# Mutating a nanobody against a DUF1801 protein

The target is a DUF1801 domain-containing protein from Adhaeribacter, or possibly one domain of it. The site is largely helical, with a few loop residues, and mixes hydrophobic side chains with polar and charged ones.

Target sequence: MTTIEEYIDAQPENLQPILHELRQLILITAPEFQESLKWGMPNYGLKKNICYLAAQKDKYVNFGFHEANLLHDAENLLEGTGAKMRHIKVYSLADIKTEAFQNLILQSLEQGKAKPVKKAQKTVS

Starting nanobody: EVQLVESGGGLVEAGGSLRLSCVASGLTLSDAYNAWFRQVPGQEREFVSHILRSSGRTYYADSVKGRFTISRDNAKNAMYLQMNELKPDDTAVYYCAAVPLSGGRVTYRYGGYFWGQGTQVTVSS

Here is the predicted structure of the unmutated complex.
């Protein structure tokens, strides 16, 4: 069984500080998130996984969001080609835009707690 | 030495109000993440609310949203929790918490929060 700490310790040394800082940022920003290892990487969410951390060889850490299409990304940090999933590539500690990342985390937390609103149906037969 | 000192707890009837205060020394709250947690004996600490450093954006646990208000007075280096419409389920020890930033970032080896000593809130029915 692999813990989050064991995952981080297994990564290249240049990425370990980035993983630790992003992990702490996620947990302090969204304390209600559950932390788990899914598909070999740290995942954070409520009932469903909302965001994740994935080391990419020795080059960078992906800070990703499973349903980023709903997020307001005021600073244009998110990238990727998928329909919903987007990520931020973090090459160094300097790439961690603390409050901008927190705003994305909080939006994703709030969206993960929101109940779907069904469109109003016409009441006339 | 960082110290967080809570005050304002006490015994109150259901439906009542209390205002908790947290005064920090050795740490500037405007350079940190600030949060309130609470703990019932035999349970882990539960998140209540936090306030972001720069924007002052607030976030609340669902159990207190609409009833509790977090605020910060940077001039007094103090944080507050206004608790309205108190319920017996709000009975707990309330903790002020802070995570200092270094260069605008959370350090990866910090391990979470500095904690106050706690203040007891008891809500009778």
């Amino acid at each position: 069984m692999t813990t989050i700490e064991e995952y981080i310790d297994a990564q290249p040394e240049n990425l370990q500080p980035i993983l630790h800082e992003l992990r702490q940022l996620i947990l302090i920003t969204a304390p209600e998130f559950q932390e788990s290892l899914k598909w070999g990487m740290p995942n954070y969410g409520l009932k469903k996984n909302i965001c994740y951390l994935a080391a990419q060889k020795d080059k960078y850490v992906n800070f990703g969001f499973h349903e980023a299409n709903l997020l307001h990304d005021a600073e244009n940090l998110l990238e990727g080609t998928g329909a919903k999933m987007r990520h931020i590539k973090v090459y160094s500690l300097a790439d961690i835009k603390t409050e901008a990342f927190q705003n994305l985390i909080l939006q994703s937390l709030e969206q993960g707690k929101a109940k779907p609103v069904k469109k109003a149906q016409k009441t006339v037969s | 030495e960082v110290q967080l000192v809570e005050s304002g707890g006490g015994l109150v009837e259901a439906g009542g109000s209390l205002r908790l205060s947290c005064v920090a020394s050795g740490l500037t709250l405007s350079d940190a993440y600030n949060a309130w947690f609470r703990q019932v004996p035999g349970q882990e600490r539960e998140f209540v609310s936090h306030i972001l450093r720069s924007s002052g954006r607030t976030y609340y646990a669902d159990s207190v949203k609409g009833r509790f208000t977090i605020s910060r007075d940077n001039a007094k280096n103090a944080m507050y929790l206004q608790m309205n419409e108190l319920k017996p389920d709000d009975t707990a020890v309330y903790y002020c918490a802070a995570v200092p930033l270094s260069g605008g970032r959370v350090t990866y080896r910090y391990g979470g929060y500095f904690w106050g000593q706690g203040t007891q809130v008891t809500v009778s029915s």

Numbering runs sequentially along each chain and follows no antibody scheme. All structures and binding outcomes here are computed, not measured.

## His50 to Leu

What happens when leucine replaces the binder's His50, a CDR2 residue that hydrogen-bonds to the backbone of target Thr29 and rests against Leu106?

The mutant ranks worse than the starting design, which remains the current lead. Leu50 still meets Leu106, but the pose shifts and CDR3 loses contacts with target Thr98 and Leu93. The hydrogen bond, which a leucine side chain cannot make, probably helps position the binder.

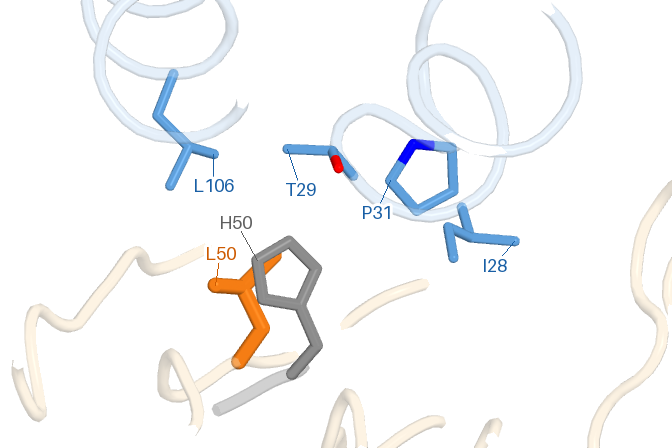
His50 to Leu, with the old side chain gray, the new one orange, and target Ile28, Thr29, Pro31 and Leu106 blue. In every panel, a dashed line is a polar contact in that particular model; the description keeps to bonds found in a majority of the models.

## Tyr33 to Val, Arg57 to Thr and Tyr113 to Glu

In CDR1, Tyr33 lies against target Leu25, Ile28, Thr98 and Gln102, hydrogen-bonding to the last. CDR2's Arg57 engages target Asn103, Leu106 and Glu110, and CDR3's Tyr113 touches Ile28. How do valine, threonine and glutamate fare in their places?

This mutant scores far below the current lead, and no reliable binding pose emerges. The damage cannot be assigned to any one mutation.

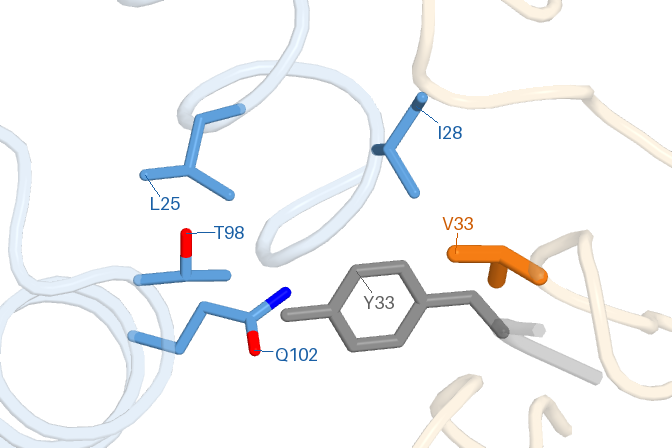
Tyr33 to Val, with target Leu25, Ile28, Thr98 and Gln102.

## Arg53 to Asp

Arg53 in CDR2 only grazes target Glu99. What does reversing its charge with aspartate do?

The mutation is predicted to be strongly deleterious, leaving the binder's placement uncertain. Repulsion between the new carboxylate and Glu99 is a plausible cause.

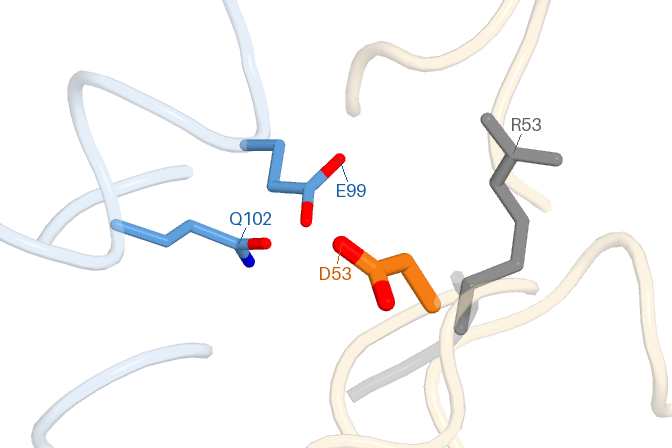
Arg53 to Asp, with target Glu99 and Gln102.

## Tyr33 to Leu

How does leucine compare with the binder's Tyr33, which touches target Leu25, Ile28 and Thr98 and hydrogen-bonds to Gln102?

The mutant ranks better and becomes the current lead. Leu33 keeps only the Ile28 contact, and the binder's Ser54 loses its side-chain hydrogen bond to target Glu99. The contacts do not explain the gain.

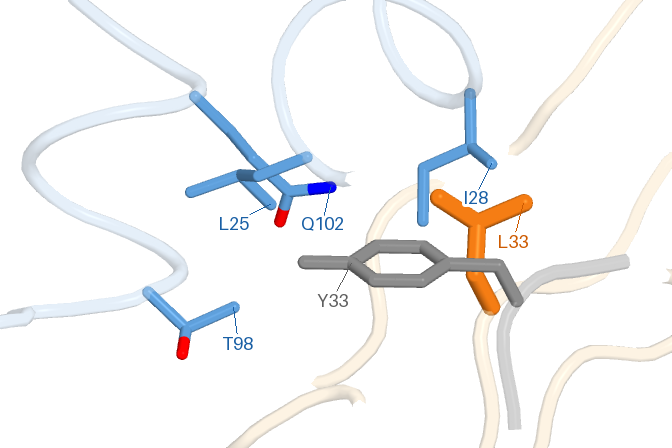
Tyr33 to Leu, with target Leu25, Ile28, Thr98 and Gln102.

## Arg105 to Glu

CDR3's Arg105 forms a salt bridge with target Glu21 and leans on Leu93. What follows if it becomes glutamate?

The modelled interface deteriorates sharply. Glu105 still reaches Leu93, but the salt bridge goes, as do the links from binder Gly104 to target Thr98 and from binder Val106 to target Gln24. Like charges probably push the loop out of place.

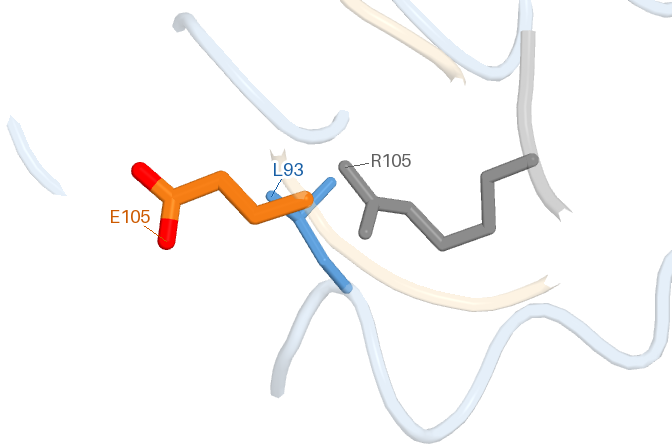
Overlay of Arg105 to Glu, with target Leu93.

## Leu52 to Arg, Gly104 to Pro and Thr107 to Ile

CDR2's Leu52 sits against target Glu99, Gln102 and Leu106. In CDR3, the Gly104 backbone hydrogen-bonds to target Thr98, while Thr107 skims Glu21 and Gln24. What comes of introducing arginine, proline and isoleucine together?

The mutant ranks far worse and has no dependable pose. Arginine may crowd the helix face, or proline may distort CDR3, but these effects cannot be separated.

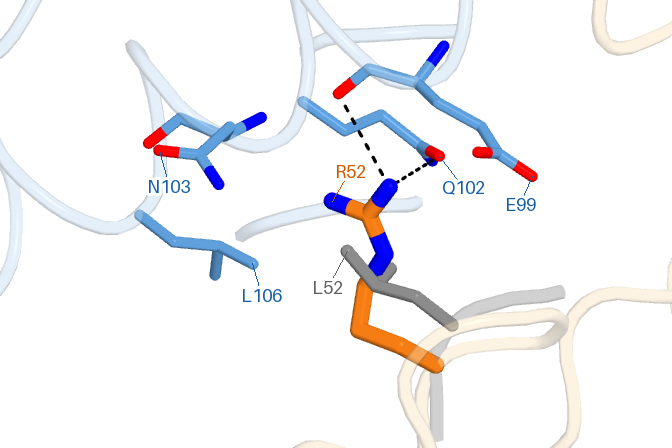
Leu52 to Arg, with target Glu99, Gln102, Asn103 and Leu106.

## Leu52 to Tyr

What if the binder's Leu52, nestled among target Glu99, Gln102 and Leu106, changes to tyrosine?

This mutant scores far below the current lead, with no convincing docked arrangement. The space may suit a compact aliphatic side chain better than a long, rigid aromatic one.

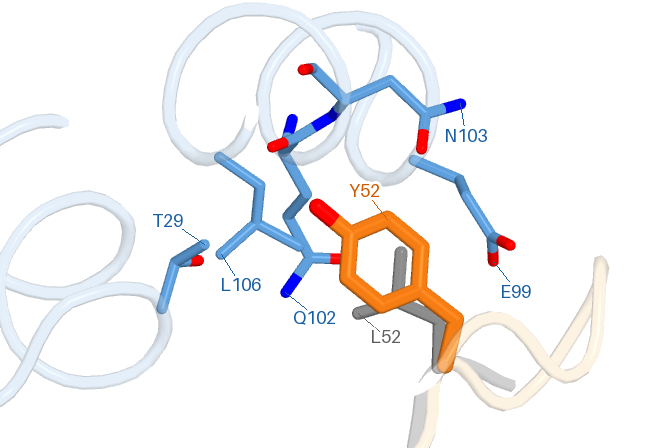
Overlay of Leu52 to Tyr, with target Thr29, Glu99, Gln102, Asn103 and Leu106.

## Arg57 to Pro

The binder's Arg57 hydrogen-bonds to target Asn103 and lies along Leu106. How does proline do here?

It is predicted to be highly deleterious, and the complex cannot be modelled with confidence. Proline lacks arginine's reach and hydrogen-bond donors, and may also strain the CDR2 backbone.

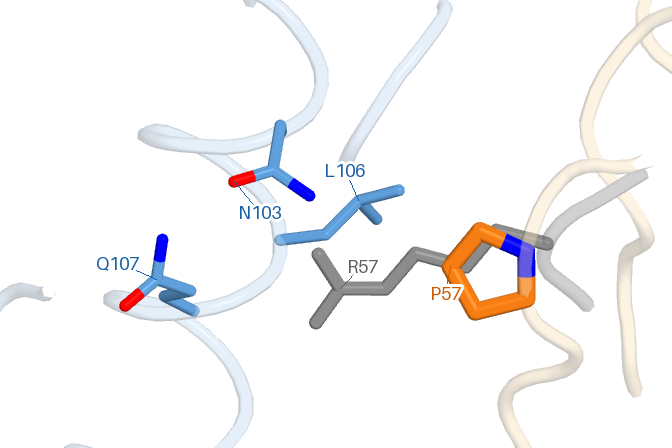
Arg57 to Pro, with target Asn103, Leu106 and Gln107.

## Gly112 to Tyr

Gly112 in CDR3 makes only glancing contact with target Gln24. What is the effect of placing tyrosine there?

The modelled interface improves, so Tyr112 joins Leu33 in the current lead. The ring settles against target Ile28, probably covering hydrophobic surface that glycine cannot reach.

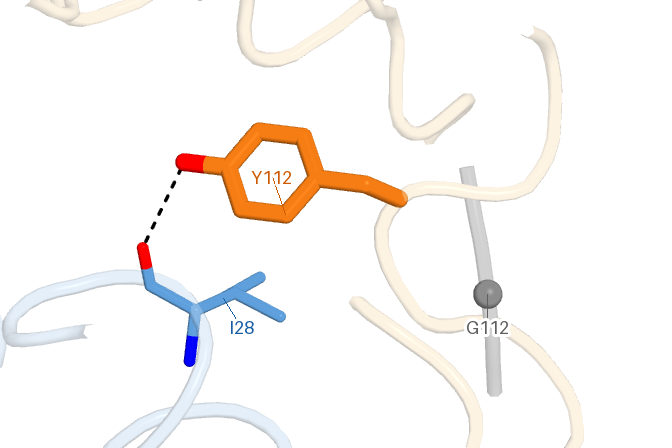
Gly112 to Tyr, with target Ile28.

## Arg57 to Tyr

In the current lead, Arg57 forms a salt bridge with target Glu110 alongside its Asn103 and Leu106 contacts. How does a tyrosine mutant rank?

It ranks far worse. Tyr57 retains only the Leu106 contact, and a new backbone hydrogen bond from binder Val106 to target Glu21 does not compensate. This suggests that arginine's polar interactions matter beyond its packing.

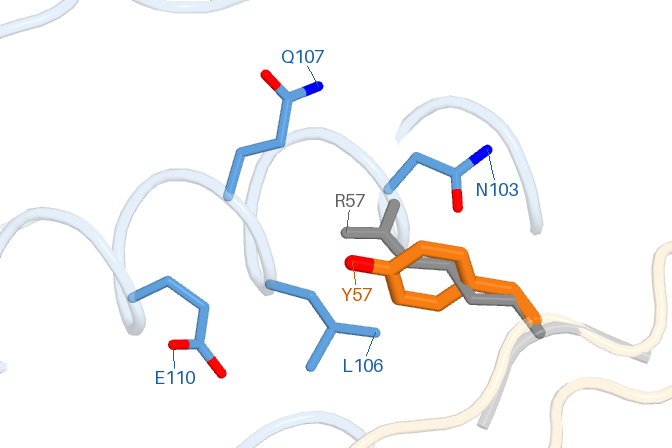
Arg57 to Tyr, with target Asn103, Leu106, Gln107 and Glu110.

## Ser54 to Phe

CDR2's Ser54 hydrogen-bonds to target Glu99 through its backbone. What happens when its side chain becomes phenylalanine?

The mutant scores far below the current lead and finds no clear pose. A rigid, nonpolar ring may be hard to accommodate beside the charged Glu99.

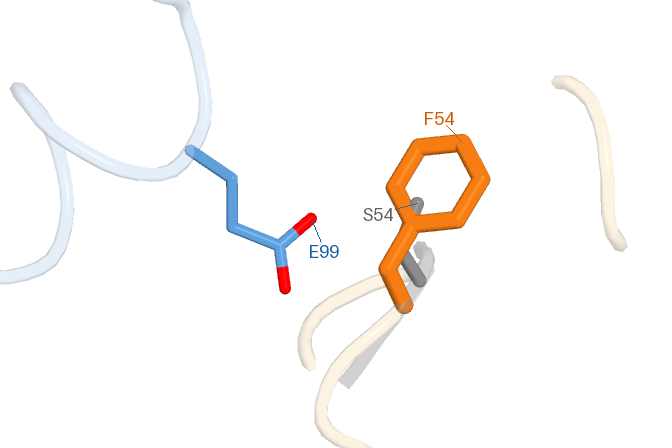
Overlay of Ser54 to Phe, with target Glu99.

## Arg53 to Lys, Arg57 to Ser and Tyr59 to Ser

Within CDR2, Arg53 brushes target Glu99, and Arg57 engages Asn103, Leu106 and Glu110. Nearby, binder Tyr59 hydrogen-bonds to target Glu32 and Lys113 and covers Leu106, Leu109 and Glu110. What do a lysine and two serines make of this region?

Together they are predicted to be strongly deleterious, and no trustworthy pose results. Shortening two well-connected side chains is a likely cause, though no mutation is tested alone.

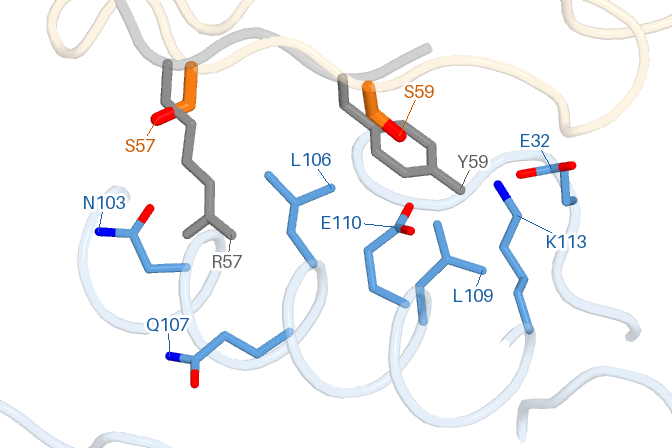
Tyr59 to Ser and Arg57 to Ser, with target residues including Glu32, Asn103, Leu106, Glu110 and Lys113.

## Gly56 to Asp

How does the design respond to aspartate in place of CDR2's Gly56, which scarcely meets target Glu99?

It ranks far worse, with its position on the target unresolved. Glu99 may repel the added charge, or the turn may need glycine's flexibility.

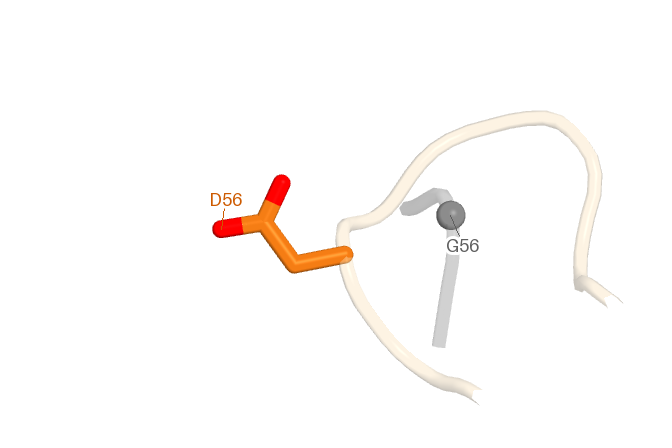
Overlay of Gly56 to Asp, with no target residue near enough to draw.

## Arg53 to Ser, Ser54 to Arg and Tyr112 to Trp

On the binder, Arg53 lightly touches target Glu99, the Ser54 backbone hydrogen-bonds to that same residue, and Tyr112 rests on target Ile28. What results from serine, arginine and tryptophan at these positions?

The combination is predicted to be beneficial, and all three mutations enter the current lead. Ser53 hydrogen-bonds to Glu99 through both backbone and side chain, while Arg54 keeps the backbone bond and lies against Glu99. Trp112 spreads over target Arg23, Gln24 and Leu27 and hydrogen-bonds to Gln24, although binder Arg105 loses its packing against target Glu21. Either loop could account for the gain.

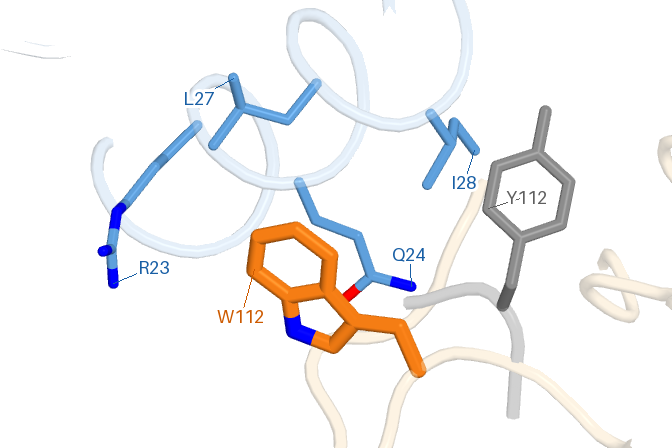
Overlay of Tyr112 to Trp, with target Arg23, Gln24, Leu27 and Ile28.

## Trp112 to Tyr

With Ser53 and Arg54 retained, what happens if the binder's Trp112, which contacts target Arg23, Gln24 and Leu27, returns to tyrosine?

The mutant scores below the current lead, so tryptophan stays. Tyr112 makes no consistent target contact in this setting. The comparison isolates a contribution from tryptophan, probably through its broader ring and its hydrogen bond to Gln24.

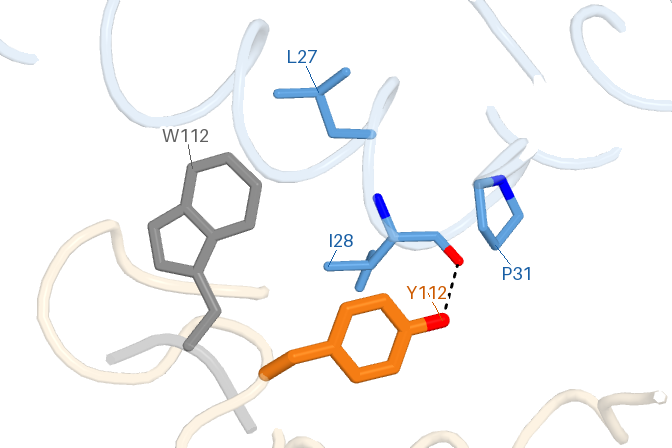
Overlay of Trp112 to Tyr, with target Leu27, Ile28 and Pro31.

## The resulting design

The best design overall carries Tyr33 to Leu, Arg53 to Ser, Ser54 to Arg and Gly112 to Trp. It ranks far better than the starting nanobody, and its interface is predicted with confidence.

Final sequence: EVQLVESGGGLVEAGGSLRLSCVASGLTLSDALNAWFRQVPGQEREFVSHILSRSGRTYYADSVKGRFTISRDNAKNAMYLQMNELKPDDTAVYYCAAVPLSGGRVTYRYGWYFWGQGTQVTVSS

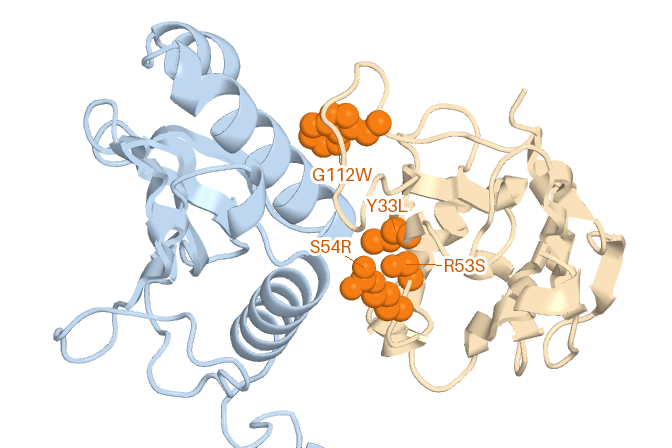
The whole final complex, with the target pale blue, the binder pale orange, and side chains that differ from the start as orange spheres.

## What does this target want from a binder?

The predictions favor a CDR2 closely fitted to the target helix bearing Glu99, Leu106 and Glu110. On the binder, that means His50 to hydrogen-bond with the target backbone, a compact hydrophobic Leu52, Arg57 to reach target Asn103 and Glu110, and Tyr59 for both packing and hydrogen bonding. Binder Ser53, Arg54 and Ser55 surround target Glu99 with hydrogen-bond donors.

Elsewhere they favor binder Leu33 against target Ile28, a positive Arg105 opposite target Glu21, and a broad Trp112 over target Arg23, Gln24 and Leu27. In the modelled framework, Phe37 and Phe47 cover target Pro31 and Asp62 pairs with target Lys113, though no mutant tests these contacts.

The predictions disfavor acidic residues at binder positions 53, 56 and 105, all near target glutamates. They also go against tyrosine at 52, phenylalanine at 54, and replacements that give up the polar contacts at 50 or 57.